# Shaping a nanobody against a bacterial heavy-metal-associated domain

The surface this nanobody covered was formed by two helices and their neighboring loops, with greasy side chains in the middle and polar ones around the rim. It belonged to a bacterial heavy-metal-associated domain-containing protein.

Target sequence: MKENNISRYAEKKENALMETVVLKVSGMETEKDPKKVRRAAKQFEGVSKVTVNQETGEVEVGFEPPATLNVIKLAIEEEGFTVSE

Starting nanobody: QVQLQESGGGLVQPGGSLRLSCAASGLISIFNRMSWYRQAPGKERELVATTYAGGVPSQYADSVKGRFTISRDNAKNTVSLQMNSLKPEDTAVYYCNLRDYTDYSVNNYWGQGTQVTVSS

Modelled complex:
Amino acid sequence: MKENNISRYAEKKENALMETVVLKVSGMETEKDPKKVRRAAKQFEGVSKVTVNQETGEVEVGFEPPATLNVIKLAIEEEGFTVSE
Amino acid sequence: QVQLQESGGGLVQPGGSLRLSCAASGLISIFNRMSWYRQAPGKERELVATTYAGGVPSQYADSVKGRFTISRDNAKNTVSLQMNSLKPEDTAVYYCNLRDYTDYSVNNYWGQGTQVTVSS
């Protein structure tokens, strides 16, 4: 169990650098749009998790440096979607 | 300031192959994507293929899937498009595009274009 605790500490330290944000994204009208949003958000180094709920427009993004929330928002907007808080 | 230089266009018979290359010079952020577009006479410019810096799979227009392959050499800041089984409908000027993202803006850079002609 002692080695297992060391592994969990390393995982917690790595995850402590990660941020998770839920974005409100509108304009996802077709079945293909969630995949476009997910792909746009994941294209950057540091983005580890993107979960899209097309029905609510909520997009959960997990990321860490070098990725930033602003470049993720810009990438989603460049695909033709609107991102709000 | 970024500059893009395309090469590899030319005249080829139907069923033939060509390989396009695009070399990027200048300062590019780590947040970027590179794409190939094409424009035939009298038509709007259309996306052909996109490759991403991250681990996301490359994307292709339906009309070229299975025939074209986009690839990227990060050490040389070069994107390539391998075009196999070429058809007359592939005749167009092919443009390299770089989208470079910052926290404040997206900058789009375009090459000069290279002509691909598929004709017997």

All structures and binding outcomes here were computed, and none was measured. Residues were numbered sequentially along each chain, without an antibody numbering scheme. Every substitution was in the binder, and each candidate was compared with its parent, the best design up to that point.

## 1. F31→Y, R33→Y and D103→I

We began in CDR1, where F31 rested on target F44, P66, A67 and V71, and R33 formed a salt bridge with target E79. In CDR3, D103 hydrogen-bonded to target T68 and touched N70. The predicted effect of replacing all three was strongly unfavorable for binding. No reliable pose emerged, leaving the cause open, although two charged contacts had been given up.

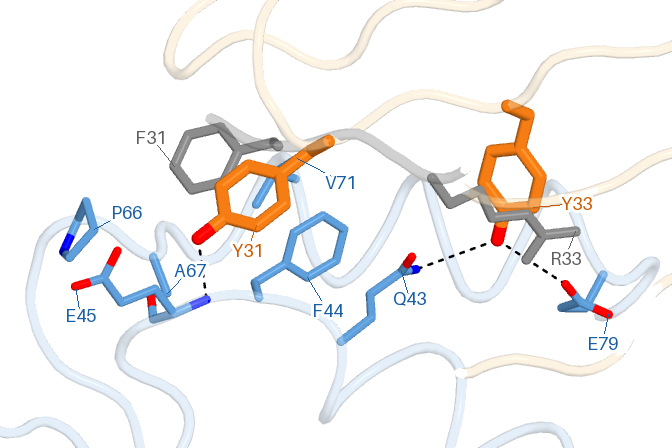
F31→Y and R33→Y near target F44, P66, V71 and E79, with old side chains gray, new ones orange and target residues blue. These views use one predicted model apiece and draw its polar contacts as dashes; the text counts only contacts that most of the models share.

## 2. R99→N and V106→I

In CDR3, R99 also paired with target E79, while V106 lay against target L74 and E78. For predicted binding, these substitutions were harmful. The model could not place the binder with confidence, so neither could be singled out.

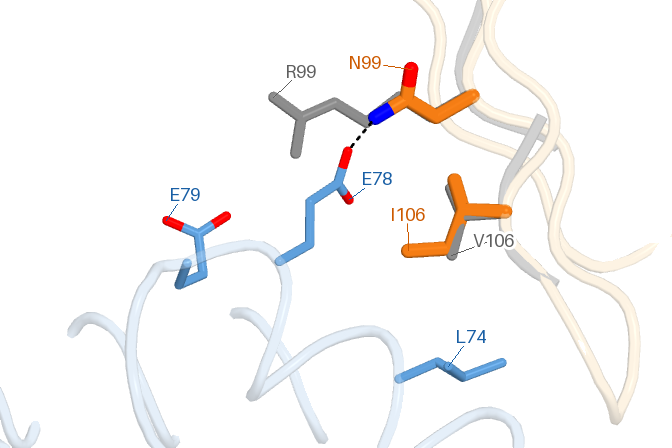
V106→I and R99→N beside target L74, E78 and E79.

## 3. F31→M and R33→G

This candidate replaced the CDR1 ring beside target F44 and P66, and the arginine paired with target E79. In the predictions it roughly matched the parent, which was retained. Neither new residue held a steady contact. Binder Y101 gained target V71, while binder Y52 lost target R39 and binder R99 lost its salt bridge. Apparently the original CDR1 pair was dispensable.

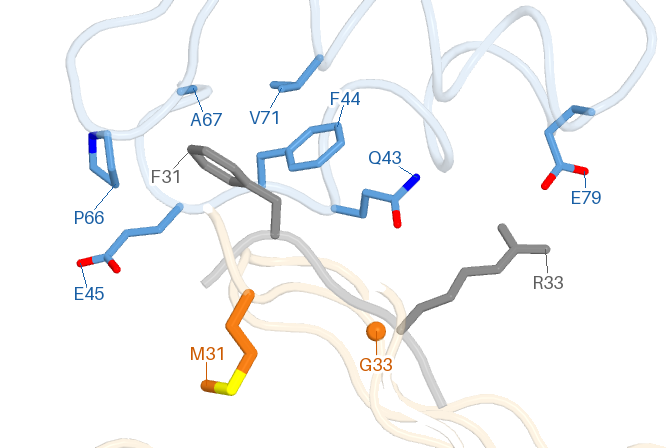
F31→M and R33→G near target F44, P66, V71 and E79.

## 4. Y52→Q, R99→H and D103→F

Y52, in CDR2, leaned on target R39 and Q43, while R99 and D103 held target E79 and T68, respectively. With all three replaced, predicted binding went down. There was no trustworthy pose to explain why, though both candidates that removed D103 had now lost ground.

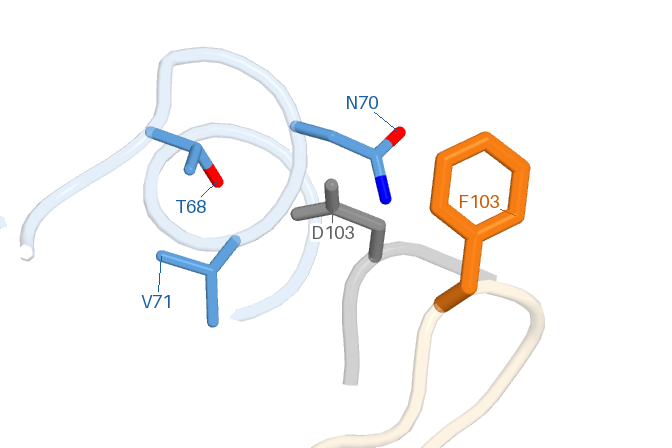
D103→F beside target T68, N70 and V71.

## 5. F31→N and R33→M

Here again were the CDR1 phenylalanine on target F44, P66, A67 and V71, and the arginine on target E79. With these substitutions, predicted affinity climbed sharply, and the candidate became the parent.

N31 still touched target F44 and now hydrogen-bonded to the backbone of target P66. M33 only grazed target Q43, and binder Y101 picked up target V71. A small amide plausibly suited this loop because it could bond to exposed backbone, as phenylalanine's ring could not, but its share of the gain was not isolated.

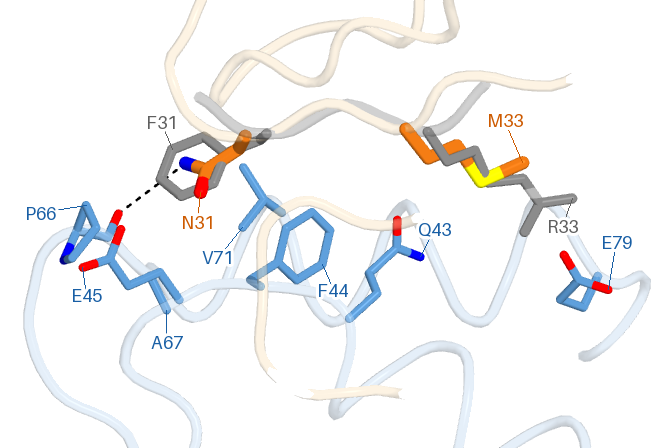
F31→N and R33→M near target Q43, F44, P66 and V71.

## 6. M33→R, Y101→F and V106→I

M33 had been brushing target Q43. In CDR3, Y101 covered target F44, V71, L74, A75 and E78, and V106 touched target L74 and E78. The computed effect was favorable for binding, and all three substitutions were carried forward.

R33 hydrogen-bonded to target Q43 and formed a salt bridge with E78, to which binder R99 also switched from E79. F101 kept the four hydrophobic partners and traded target E78 for Q43, while I106 kept valine's contacts. A ring without a hydroxyl may have suited that greasy patch, though the new salt bridges could also explain the gain.

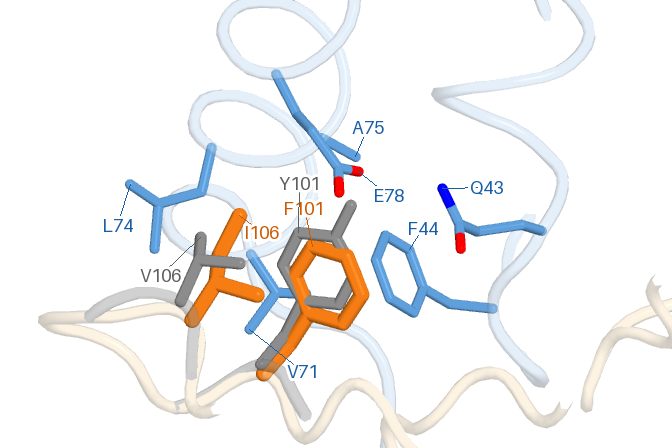
Y101→F and V106→I against target F44, V71, L74, A75 and E78.

## 7. Y52→F, G54→S and D103→G

In CDR2, Y52 touched target Q43, and G54 joined it through a backbone-to-backbone hydrogen bond. D103 still held target T68 and N70. For modelled binding, this set was very harmful.

F52 and S54 stayed on target Q43, and S54 added F44 and E45. However, G103 lost the bond to target T68, binder A53 lost its backbone bond to target Q43, and binder V56 left target R39. Those losses may have outweighed the added packing.

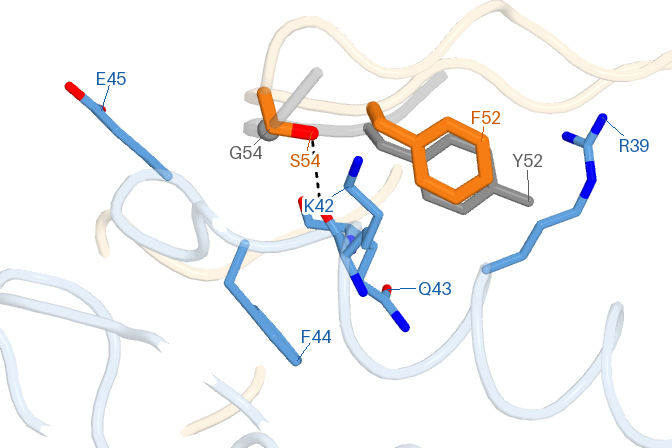
G54→S and Y52→F near target R39, Q43, F44 and E45.

## 8. R99→N, T102→L and I106→F

Within CDR3, R99 paired with target E78, T102 skimmed target V71 and L74, and I106 sat on target L74 and E78. The candidate was predicted to underperform its parent.

N99 made no lasting contact, L102 remained marginal, and F106 lost target L74. Binder R33 abandoned target Q43 and E78 for E79. Perhaps the ring fitted this edge of the helix less well than a branched aliphatic side chain.

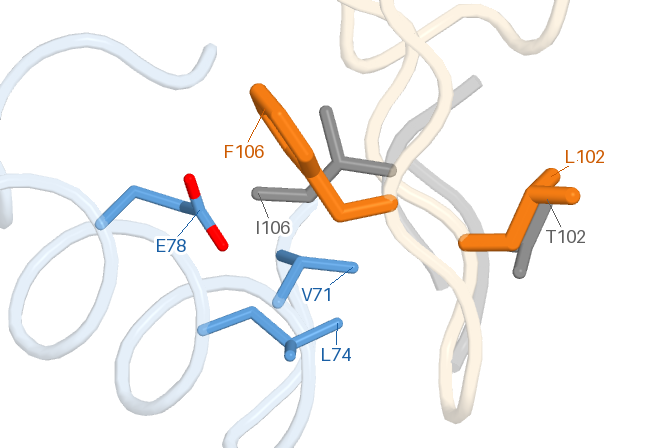
I106→F and T102→L beside target V71, L74 and E78.

## 9. N31→S and F101→I

N31 bonded to the backbone of target P66 and touched F44 and V71. F101 covered target Q43, F44, V71, L74 and A75. Replacing them sent predicted binding steeply downward.

S31 had no consistent partner, and I101 kept only the four hydrophobic ones. Binder N32 engaged target Q43 and F44, but binder R33 and A53 lost their bonds to Q43. Serine may have been too short to reach the target backbone, and isoleucine a poor stand-in for a flat ring.

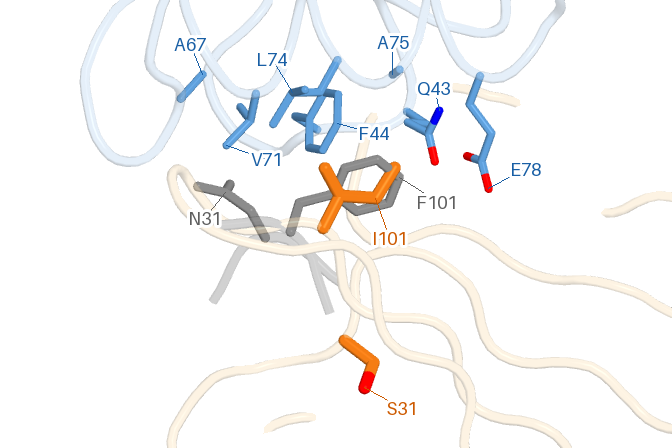
F101→I and N31→S near target F44, A67, V71, L74 and A75.

## 10. N31→H and F101→L

The same two residues, one bonded to target P66 and the other on the hydrophobic patch, took different replacements. Expected affinity fell far below the parent's.

H31 preserved the bond to target P66, so that bond alone was evidently not enough. L101 kept the hydrophobic partners but lost target Q43. Binder R99 gained a bond to Q43, while binder R33 and A53 again lost theirs. Removing the ring, common to this candidate and the previous one, was a likely contributor.

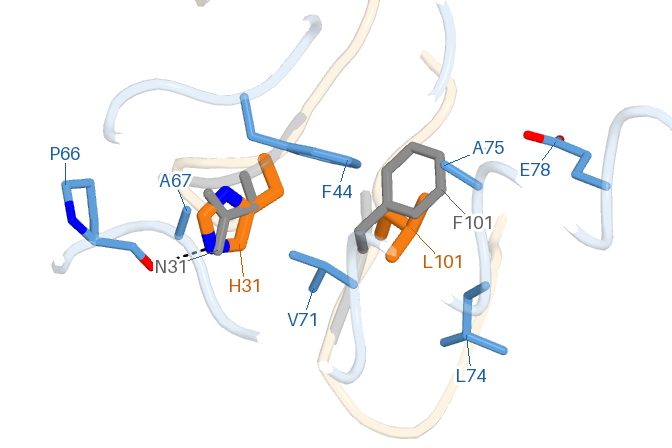
F101→L and N31→H near target F44, P66, V71 and L74.

## 11. A53→P and R99→N

A53, in CDR2, shared a backbone hydrogen bond with target Q43, and R99 paired with target E78. The predicted effect was favorable for binding, and this candidate became the parent.

P53 exchanged the hydrogen bond for packing against target Q43 and F44, while N99 had no stable contact. Binder N31 lost target V71, and binder R33 and F101 lost target Q43, so losing those contacts was not necessarily costly. Proline may have stiffened the loop in a useful shape. It was the likelier contributor, since R99→N had appeared in two poorer candidates, but it was never tested alone.

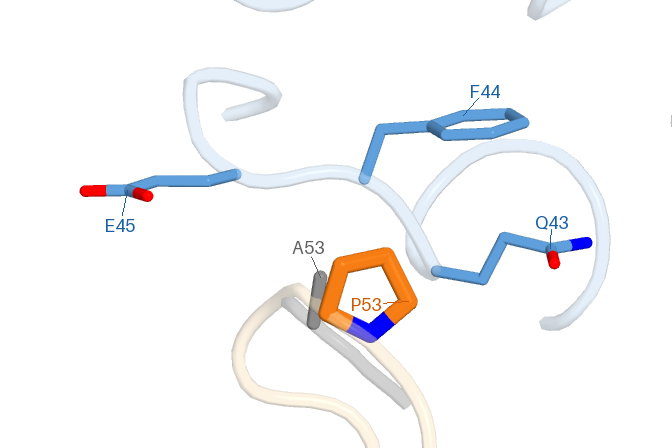
A53→P beside target Q43, F44 and E45.

## 12. G54→L and F101→M

G54 supplied a backbone bond to target Q43, and F101 covered target F44, V71, L74 and A75. For computed binding, replacing them was severely harmful. No dependable pose was found. Crowding of the CDR2 turn and loss of the rigid ring were both possible causes.

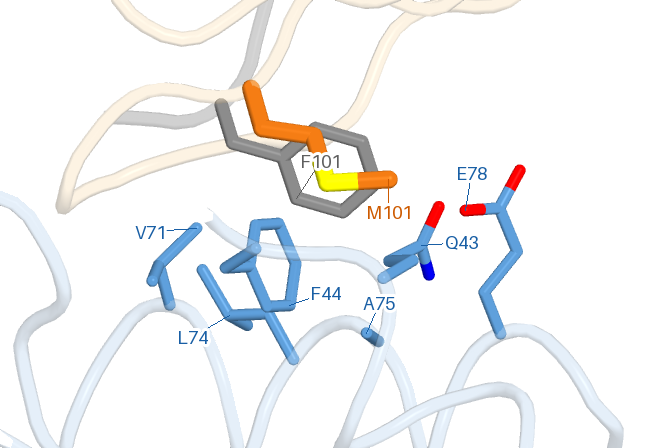
F101→M near target F44, V71, L74 and A75.

## 13. R33→Q, Y52→T and S105→Y

R33 paired with target E78, Y52 lay on target Q43, and S105, in CDR3, just reached target L74. This candidate trailed its parent by a wide predicted margin.

Q33 swapped the salt bridge for a hydrogen bond to target Q43. T52 still touched Q43, and Y105 stayed peripheral. Binder G54 lost its backbone bond and binder V56 left target K42 and Q43, suggesting that CDR2 had loosened without the large tyrosine.

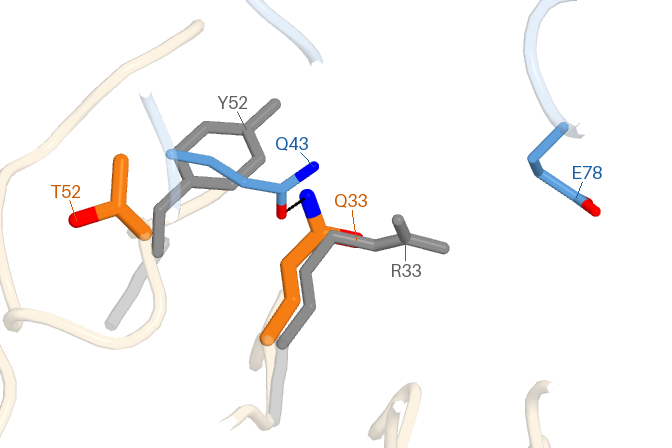
R33→Q and Y52→T near target Q43 and E78.

## 14. G54→K and D103→E

G54 held target Q43 through its backbone, and D103 bonded to target T68 and touched N70. The direction of predicted binding was sharply downward.

Yet K54 kept the backbone bond and added target F44, and E103 bonded to both target T68 and N70. Elsewhere, binder N31 lost its bond to target P66 and binder P53 lost target F44. The longer side chains may have gained their contacts by displacing their neighbors.

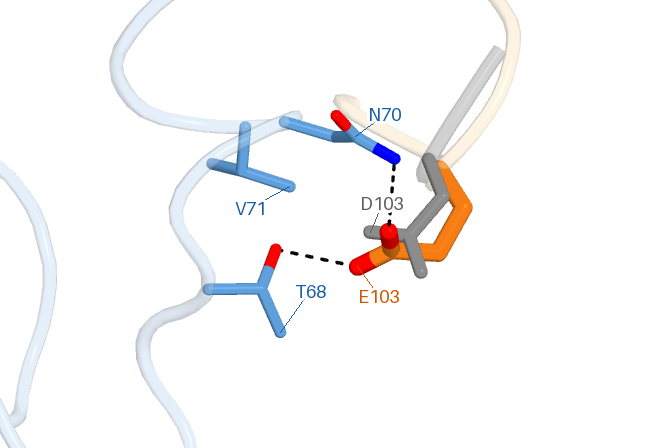
D103→E beside target T68, N70 and V71.

## 15. I30→S and N107→Y

I30, in CDR1, touched target P66, while N107, in CDR3, had no regular partner. Predicted affinity was essentially preserved, and the parent stayed. S30 still touched target P66 and Y107 remained unengaged, suggesting that both positions were tolerant.

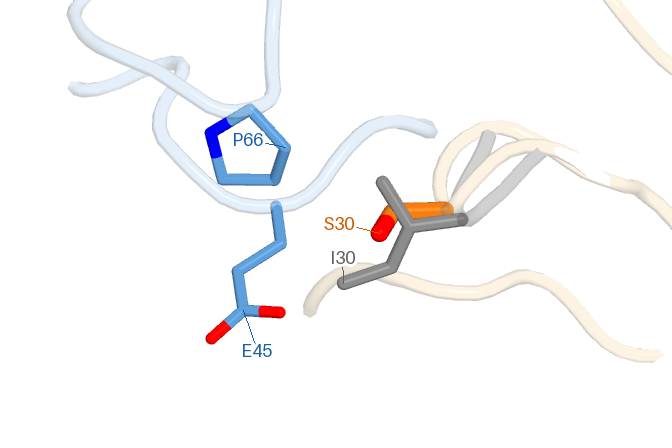
I30→S near target E45 and P66.

## 16. P53→G and F101→Y

P53 nestled against target Q43 and F44, and F101 lay over target F44, V71, L74 and A75. The modelled effect was strongly unfavorable for binding.

G53 restored a backbone bond to target Q43 but gave up proline's packing. Y101 touched target Q43 and hydrogen-bonded to E78, but lost L74. The extra hydrogen bonds probably could not offset a more flexible loop and reduced hydrophobic contact.

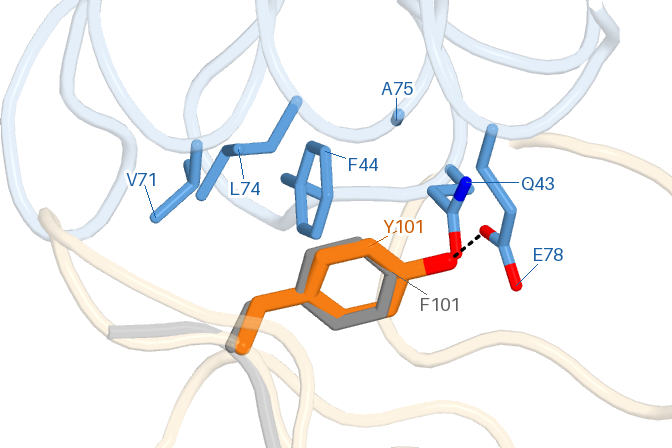
F101→Y near target Q43, F44, V71, L74 and E78.

## What this target wanted

The best design was candidate 11, carrying F31→N, A53→P, R99→N, Y101→F and V106→I. Its modelled interface was confident, and it was predicted to bind far better than the starting nanobody.

Final sequence: QVQLQESGGGLVQPGGSLRLSCAASGLISINNRMSWYRQAPGKERELVATTYPGGVPSQYADSVKGRFTISRDNAKNTVSLQMNSLKPEDTAVYYCNLNDFTDYSINNYWGQGTQVTVSS

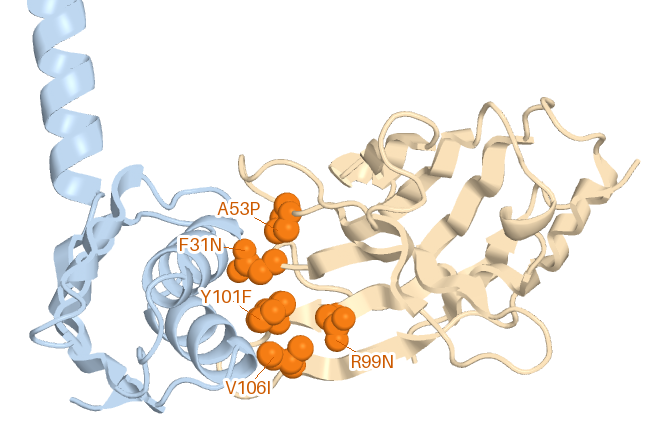
The whole final complex, with the target pale blue, the binder pale orange and side chains that differ from the start as orange spheres.

Because substitutions always came in groups, the preferences at individual positions remained inferences. The predictions favored phenylalanine at binder position 101, over target F44, V71, L74 and A75, with branched, hydrophobic I106 alongside on target L74 and E78. Around that center, they favored a small amide at binder 31 for the backbone of target P66, arginine at 33 for target E78, and a short acid at 103 for target T68 and N70.

In CDR2, they favored tyrosine at 52 against target Q43, proline at 53 against target Q43 and F44, and glycine at 54, bonded to Q43 through its backbone. Binder V56 on target K42 and Q43, and binder Q59 bonded to target R39, completed the interface but were never varied. Binder positions 30 and 107 looked permissive, and 99 did not need a salt bridge.

The predictions argued against a nonaromatic residue at binder 101, any of the side chains tried at 54, and replacing Y52 or D103. They also warned against trading snug packing for extra hydrogen bonds, which repeatedly appeared in candidates predicted to bind much more weakly.